Client: The target is thioredoxin from Dictyosteliales: MTFSEPQNTTEYNQIFASADVAIVYLTATWCGPCRAIAPVFSRLANENPEIAFIKVDVDKCHDLPLASSVTGVPTFVAFRTKVEVDRKTGASPAAIEGLIKLLK

The starting minibinder is: SLTLEEIFDIAWIYERDGDEEAEDLAIRLLKEKLRAGELDARDKRKVRLAMYKNPQARREVYREIDNQ

In silico complex, binder last:
């Protein structure tokens, strides 16, 4: 499964532990741009099954250090072998595609 | 009066459509809520995390929160 939506930090940690290459999408229900970009994130997940696409609600995972580290939503964070390699803030499809390119 | 979520949606119109007046309105409404003491710590966190396209608008919002 290339797309996941953990409901709490415990579920996130289980999913992240099994991912070699991941893009984590920090979102919130009250964020209009997040609602607009969510379908793009899901589509890109389907097109790139080798990358784990993980959608994290900052309120549901409030105790996750990654969620505390963002300065805005939406934020997309790229990981390779558990190490953050880049992050992009803002509802930009091109930014997500750039992270995908970086991870391939 | 508008809810915080409705104010964020006004700011989002600016981000999508380039309507600078929409973001200015959203910022004015946020300042009014902050000055009236209507936003708790959780709401202020949402205000900090919300995206603003105009750098001056972001600085004004952060300054208003910091003056709490």
């Amino acid at each position: 499964m290339t797309f996941s939506e953990p409901q709490n930090t415990t579920e996130y940690n289980q999913i992240f532990a099994s991912a070699d290459v991941a893009i984590v999408y920090l979102t919130a229900t009250w964020c209009g741009p997040c609602r607009a970009i969510a379908p793009v994130f899901s589509r890109l997940a389907n097109e790139n099954p080798e990358i784990a696409f993980i959608k994290v609600d900052v309120d549901k995972c409030h105790d996750l250090p990654l969620a505390s580290s963002v300065t805005g939503v939406p934020t997309f964070v790229a990981f390779r072998t558990k190490v953050e390699v880049d992050r992009k803030t803002g509802a930009s499809p091109a930014a997500i595609e750039g992270l995908i390119k970086l991870l391939k | 009066s508008l809810t915080l979520e409705e104010i964020f949606d006004i700011a989002w119109i600016y981000e999508r459509d380039g309507d600078e007046e929409a973001e200015d309105l959203a910022i004015r409404l946020l300042k009014e809520k902050l000055r009236a003491g209507e936003l708790d710590a959780r709401d202020k966190r949402k205000v900090r995390l919300a995206m603003y396209k105009n750098p001056q608008a972001r600085r004004e919002v952060y300054r208003e929160i910091d003056n709490q």

Consultant: All structures and binding effects here are a prediction model's best guesses, not measurements.

Client: What does D9E do to the binder?

Consultant: It is expected to be a much stronger binder and becomes the current lead. Both acids, on helix 1, form a salt bridge with target R35, so the contacts don't explain the gain. Glutamate's extra length may allow better geometry.

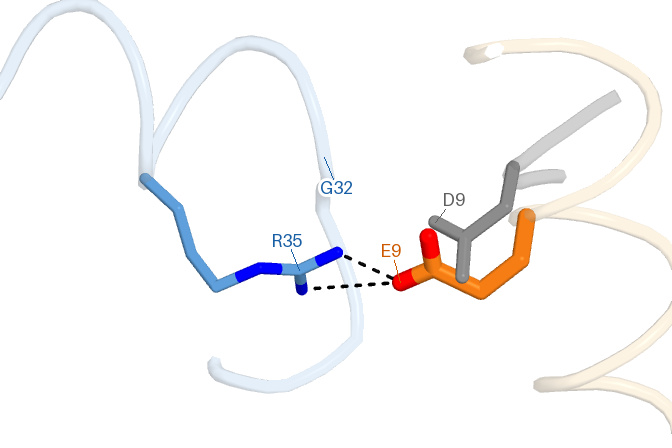
D9E beside target G32 and R35, with the old side chain gray, the new one orange and target residues blue. These views use one predicted model apiece and draw its polar contacts as dashes; only those that persist from model to model count as bonds in the text.

Client: And F8L, next door?

Consultant: The prediction is essentially unchanged, so F8 stays. Its ring packs against target W30, which leucine only grazes. Close packing here seems dispensable.

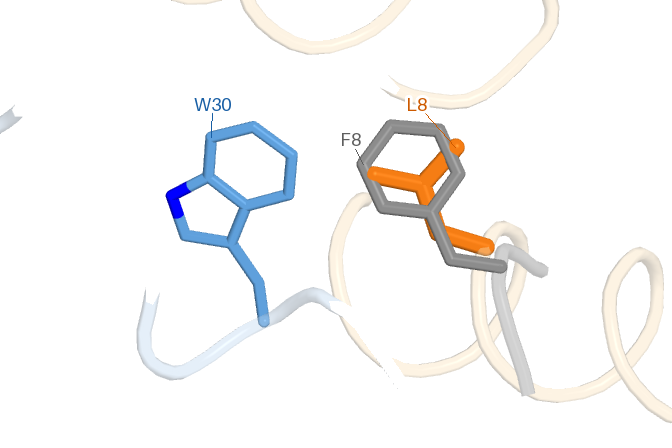
F8L beside target W30.

Client: What about E5R/F8V/R42Q/K46L?

Consultant: That variant scores far below the current lead, with no reliable placement on the target. Binder E5, F8 and K46 all lie against target W30, while R42 has no steady partner. Changing several of the tryptophan's neighbors together may be too disruptive.

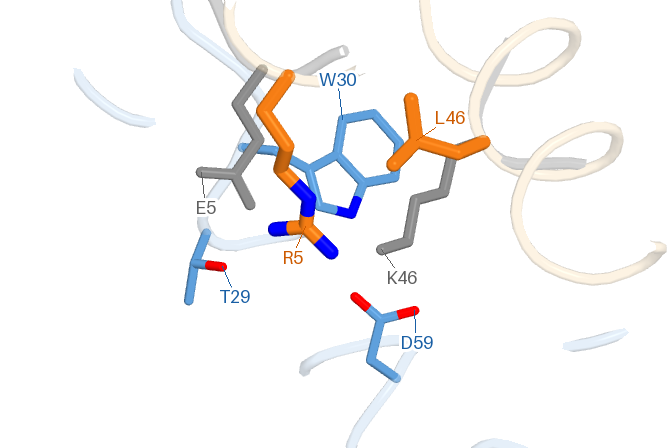
E5R and K46L with target T29, W30 and D59.

Client: How does W12V/R45W/R48Y/Y52F fare?

Consultant: It is predicted to impair binding severely, and its position is uncertain. In the current lead, W12 covers target G32, P33 and A36, R45 hydrogen-bonds to the backbone of target A67, Y52 rests on target G72 and T89, and R48 brushes target T71. No single swap can be blamed.

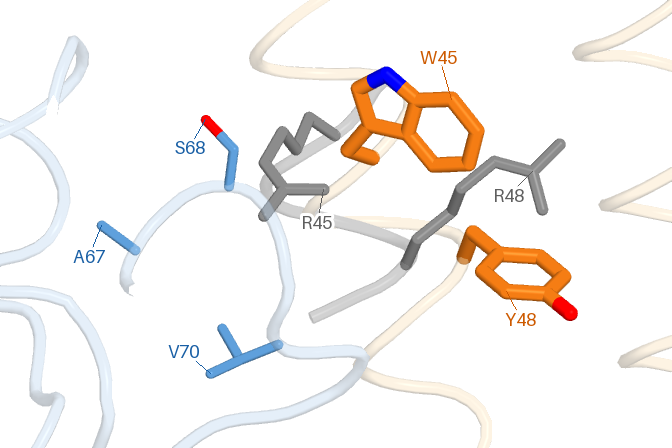
R45W and R48Y laid onto the earlier design's pose, with target A67, S68 and V70.

Client: And K46S/L49F/A50S, all on helix 3?

Consultant: This is computed to be very unfavorable, with no dependable docking. All three original residues pack against target W30. Binder L49 also contacts target V70, T71 and G72, and makes a backbone hydrogen bond with target V73. Phenylalanine may crowd that spot, while the serines offer less nonpolar surface.

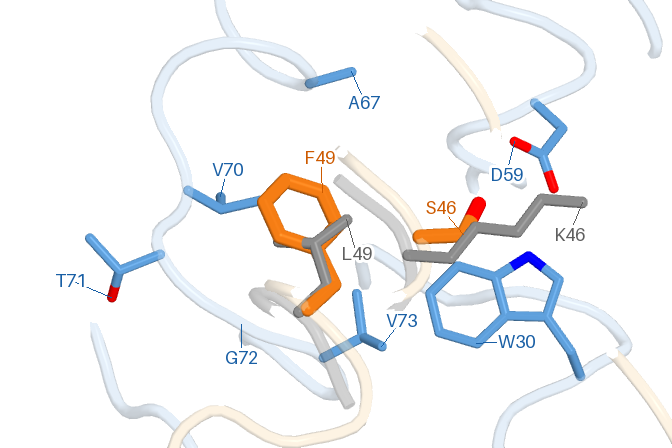
L49F and K46S with target W30, D59 and V70 to V73.

Client: What happens with E5R/R42D/Y52F?

Consultant: It comes out behind in the prediction. Binder R5 trades packing on target W30 for a hydrogen bond to target T29, and D42 remains without a partner. F52 loses tyrosine's contacts, hinting that the hydroxyl helps seat the ring. Binder M51 picks up target G72, but R45 loses its bond to target A67.

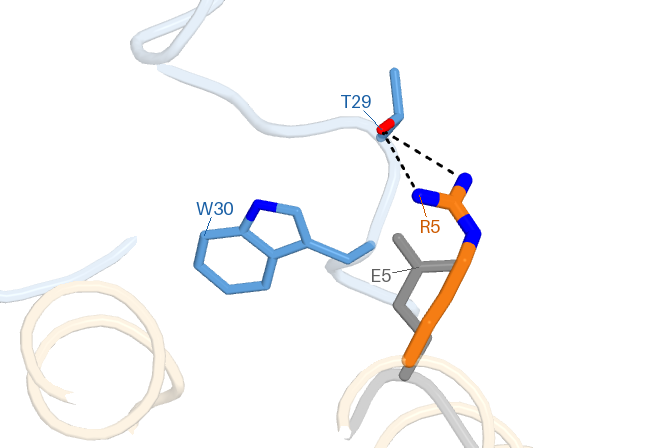
E5R with target T29 and W30.

Client: How about E5Y/E9P/L49D/Y52F?

Consultant: Expect a much weaker binder, which the model cannot place with confidence. Proline cannot keep the salt bridge to target R35 and tends to distort helices. Aspartate puts a charge where leucine meets target W30 and V70. Either could hurt, as could the other swaps.

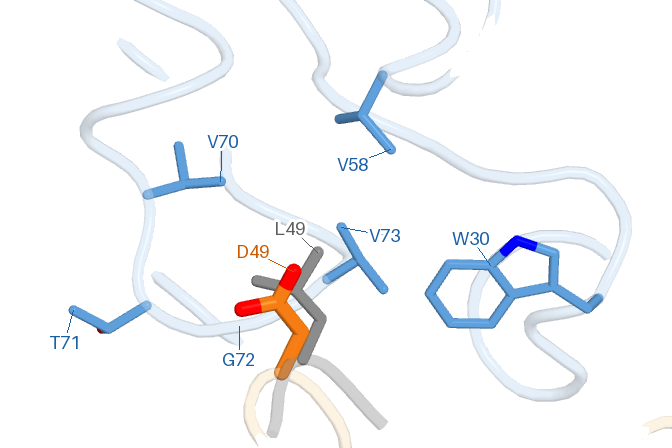
L49D laid onto the earlier design's pose, with target W30, V58 and V70 to V73.

Client: And E9Q/R42P/R45L?

Consultant: It falls far behind in the prediction, without a trustworthy binding position. Glutamine removes the charge facing target R35, leucine's side chain cannot hydrogen-bond to target A67, and proline may strain helix 3.

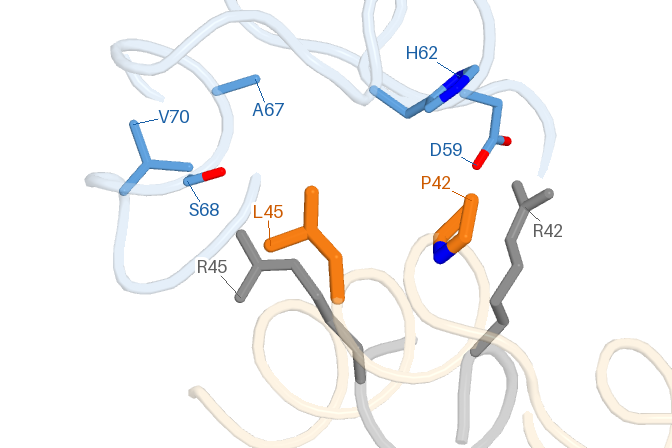
R45L and R42P with target D59, A67, S68 and V70.

Client: What of E5D/K46R/Y62F?

Consultant: This is predicted to improve binding, and all three swaps enter the current lead. Binder R46 keeps lysine's packing on target W30 and adds a salt bridge to target D59, while R45 gains contact with target S68. D5 still touches target W30, and position 62 stays out of steady contact. The new bridge is a plausible cause, though not isolated.

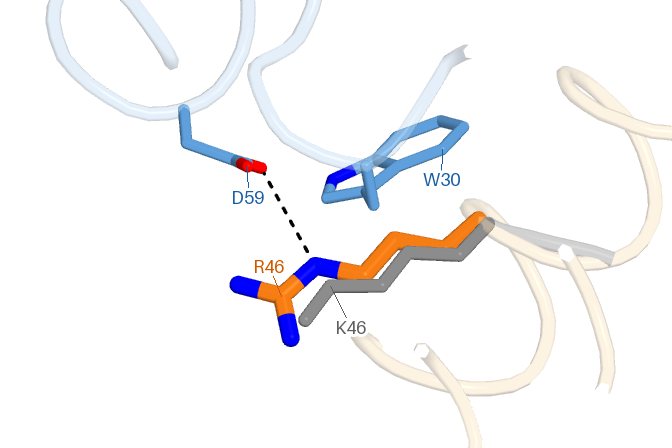
K46R with target W30 and D59.

Client: Where does F8L/R46H/Y52I land?

Consultant: It scores far below the current lead. Binder H46 hydrogen-bonds to target W30 and D59 but gives up the salt bridge, L8 only skims target W30, and I52 loses contact. Binder R42 and R45 now pair with target D59, and M51 meets target G72. However, R45 leaves target A67 and S68, and A50 leaves target W30, so the new salt bridges seem poor compensation.

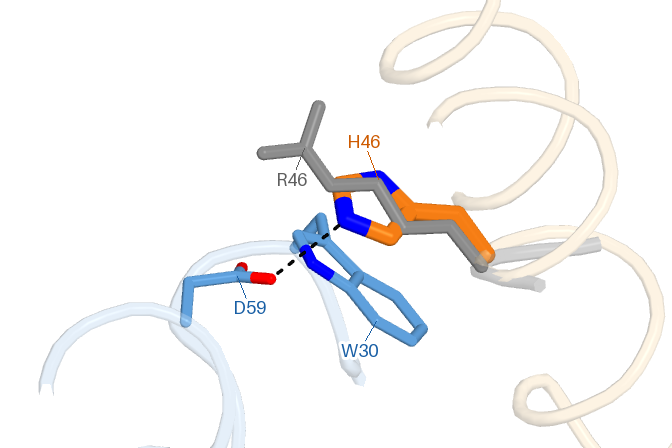
R46H with target W30 and D59.

Client: And F8M/R45F/R46L?

Consultant: The computed effect is strongly unfavorable, and no convincing complex emerges. Besides changing the ring against target W30, it replaces both arginines with nonpolar side chains, which cannot bond to the backbone of target A67 or pair with target D59.

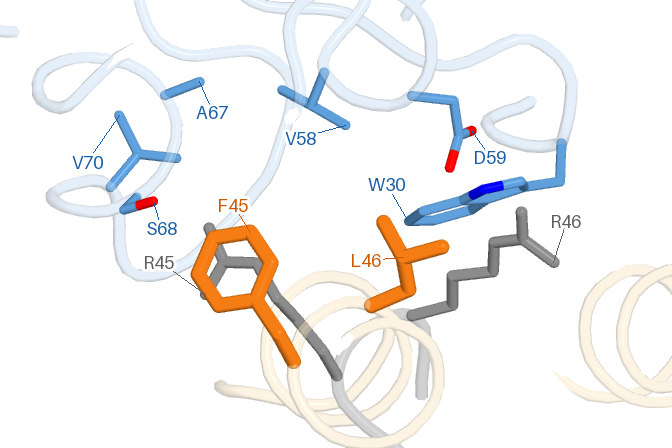
R45F and R46L with target W30, D59, A67 and S68.

Client: What does Y14F/R48K/K53N/Q56R do?

Consultant: It comes out ahead in the prediction and becomes the current lead. Binder K48 brushes target T71 just as arginine does, and the other positions have no steady target contact before or after. The contacts offer no explanation.

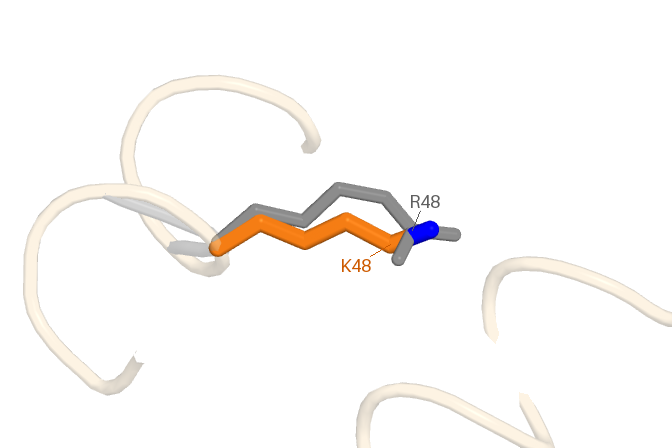
R48K, with no target residue close enough to be drawn.

Client: And I10L/I13R/R63K?

Consultant: This is expected to be a stronger binder, so it takes over as the current lead. None of these positions steadily touches the target in either form. Leucine and arginine favor helices more than isoleucine does, which might steady helix 1, but that is conjecture.

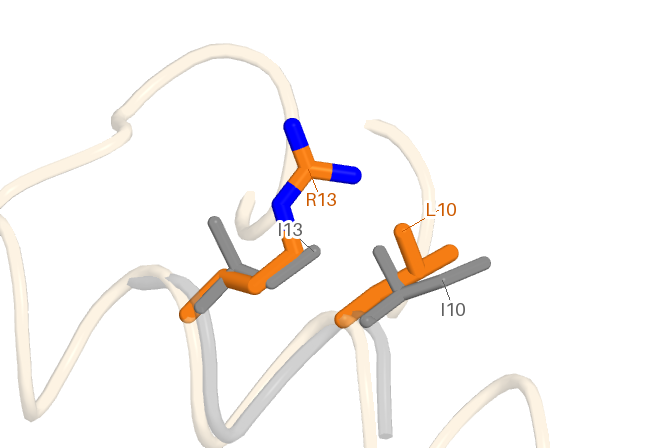
I10L and I13R, with no target residue close enough to be drawn.

Client: How does D5Y/R45P/L49I compare?

Consultant: It is predicted to impair binding greatly. Binder Y5 packs on target W30, which D5 by now only grazes. But P45 loses arginine's hydrogen bonds to the backbone of target A67, S68 and V70. I49 keeps leucine's contacts except target V70, and binder W12 loses target A36. Those losses apparently outweigh the added packing.

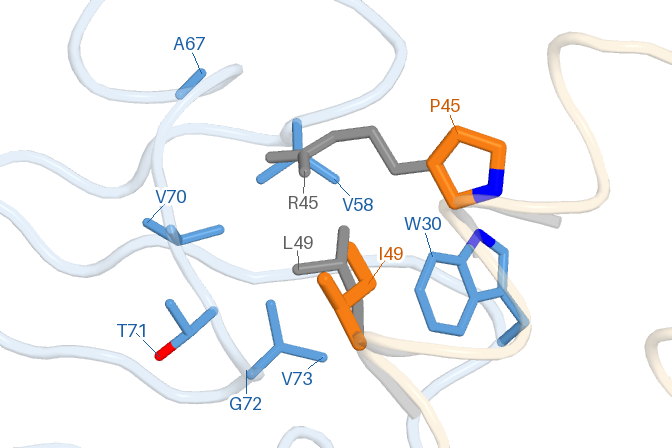
L49I and R45P with target W30, A67 and V70 to V73.

Client: What about E9Y/R45L/Y52L?

Consultant: The prediction puts it far behind, with its placement in doubt. Tyrosine cannot form the salt bridge to target R35, L45 lacks arginine's hydrogen-bond donors, and L52 removes the ring lying on target G72 and T89. Any of these could contribute.

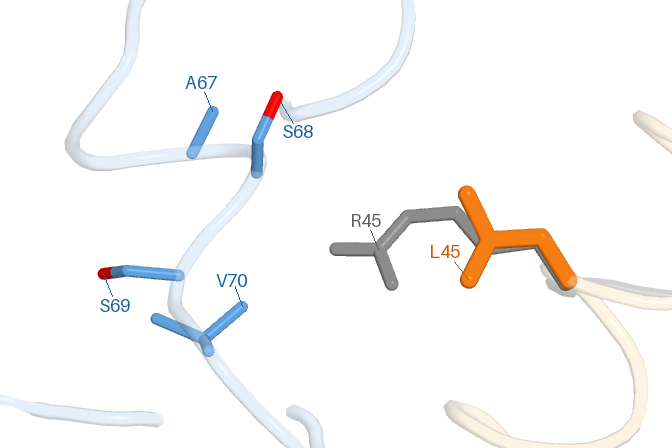
R45L laid onto the earlier design's pose, with target A67 to V70.

Client: And F8D/A50S/Y52Q?

Consultant: It scores far below the current lead. Binder D8 hardly reaches target W30, though S50 still packs there. Q52 contacts target T71 and G72 rather than G72 and T89, and binder R46 loses its bridge to target D59. A charge may suit position 8 less well than leucine does, but the swaps can't be separated.

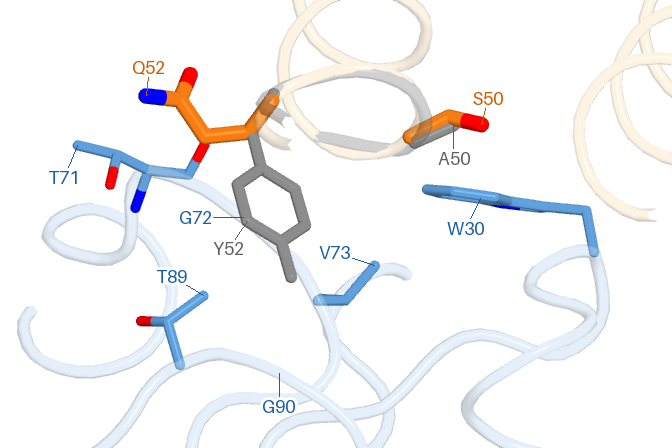
Y52Q and A50S with target W30, T71, G72 and T89.

Client: What does Y52A do alone?

Consultant: It is expected to be a weaker binder. Tyrosine reaches from a binder loop onto target G72 and T89, whereas alanine just skims target T71 and G72. This isolates a contribution from the tyrosine, probably through the surface it covers.

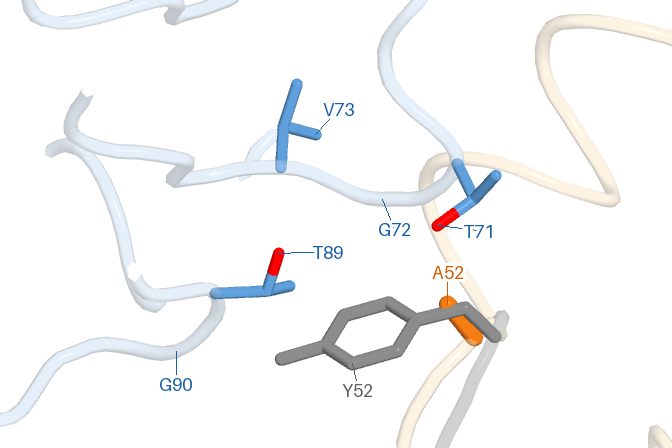
Y52A with target T71, G72 and T89.

Client: And F8R/W12N/R46K/Y52M?

Consultant: That is computed to be highly unfavorable, and the model finds no reliable fit. It strips the aromatic rings facing target W30, P33 and G72. It also restores lysine at binder position 46, which earlier lacks the bridge to target D59.

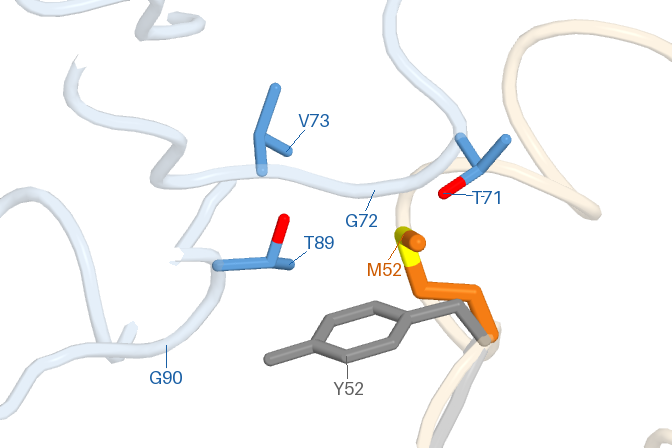
Y52M laid onto the earlier design's pose, with target T71, G72 and T89.

Client: What about W12D?

Consultant: This single swap is predicted to impair binding sharply. Tryptophan spreads over target G32, P33 and A36, while aspartate scarcely meets the first two. That nonpolar patch seems to need a broad ring rather than a small charged group.

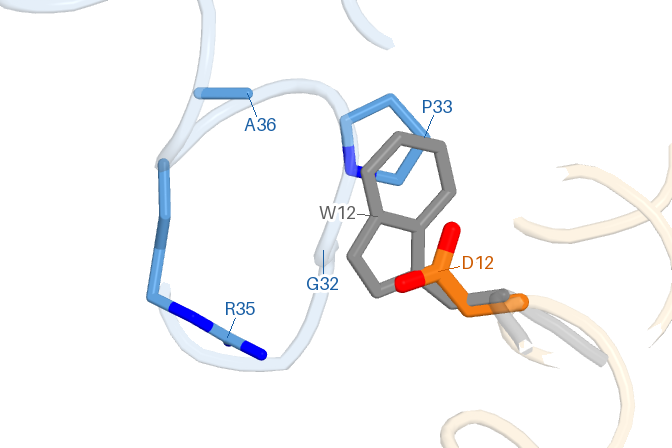
W12D with target G32, P33, R35 and A36.

Client: Which design is best overall?

Consultant: The current lead, carrying D9E, E5D/K46R/Y62F, Y14F/R48K/K53N/Q56R and I10L/I13R/R63K. It is expected to be a much stronger binder than the start, and its interface is predicted with confidence: SLTLDEIFELAWRFERDGDEEAEDLAIRLLKEKLRAGELDARDKRRVKLAMYNNPRARREVFKEIDNQ

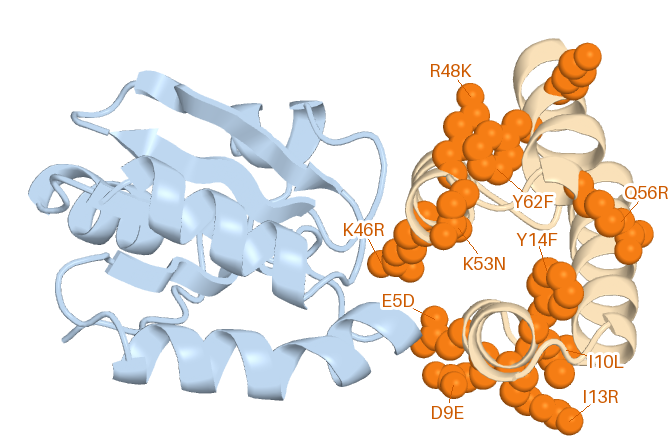
The whole final complex, target pale blue and binder pale orange, with side chains that differ from the start as orange spheres.

Client: So what does this target want from a binder?

Consultant: On helix 1, the predictions favor glutamate at 9 to pair with target R35, and tryptophan at 12 to cover target G32, P33 and A36. In the loop, they favor tyrosine at 52 against target G72 and T89. Single swaps support all three.

They also favor surrounding target W30 with binder F8, R46, L49 and A50, although leucine serves about as well at 8. Arginine suits 45, bonding to the backbone of target A67, S68 and V70, and suits 46, where it reaches target D59. Leucine at 49 fits against target V70 to G72 and makes a backbone bond with target V73. These helix 3 preferences are less certain, since they rest on combined swaps.

By these predictions, avoid shrinking W12 or Y52, removing the charge at 9, 45 or 46, replacing L49, or putting proline into the contacting helices.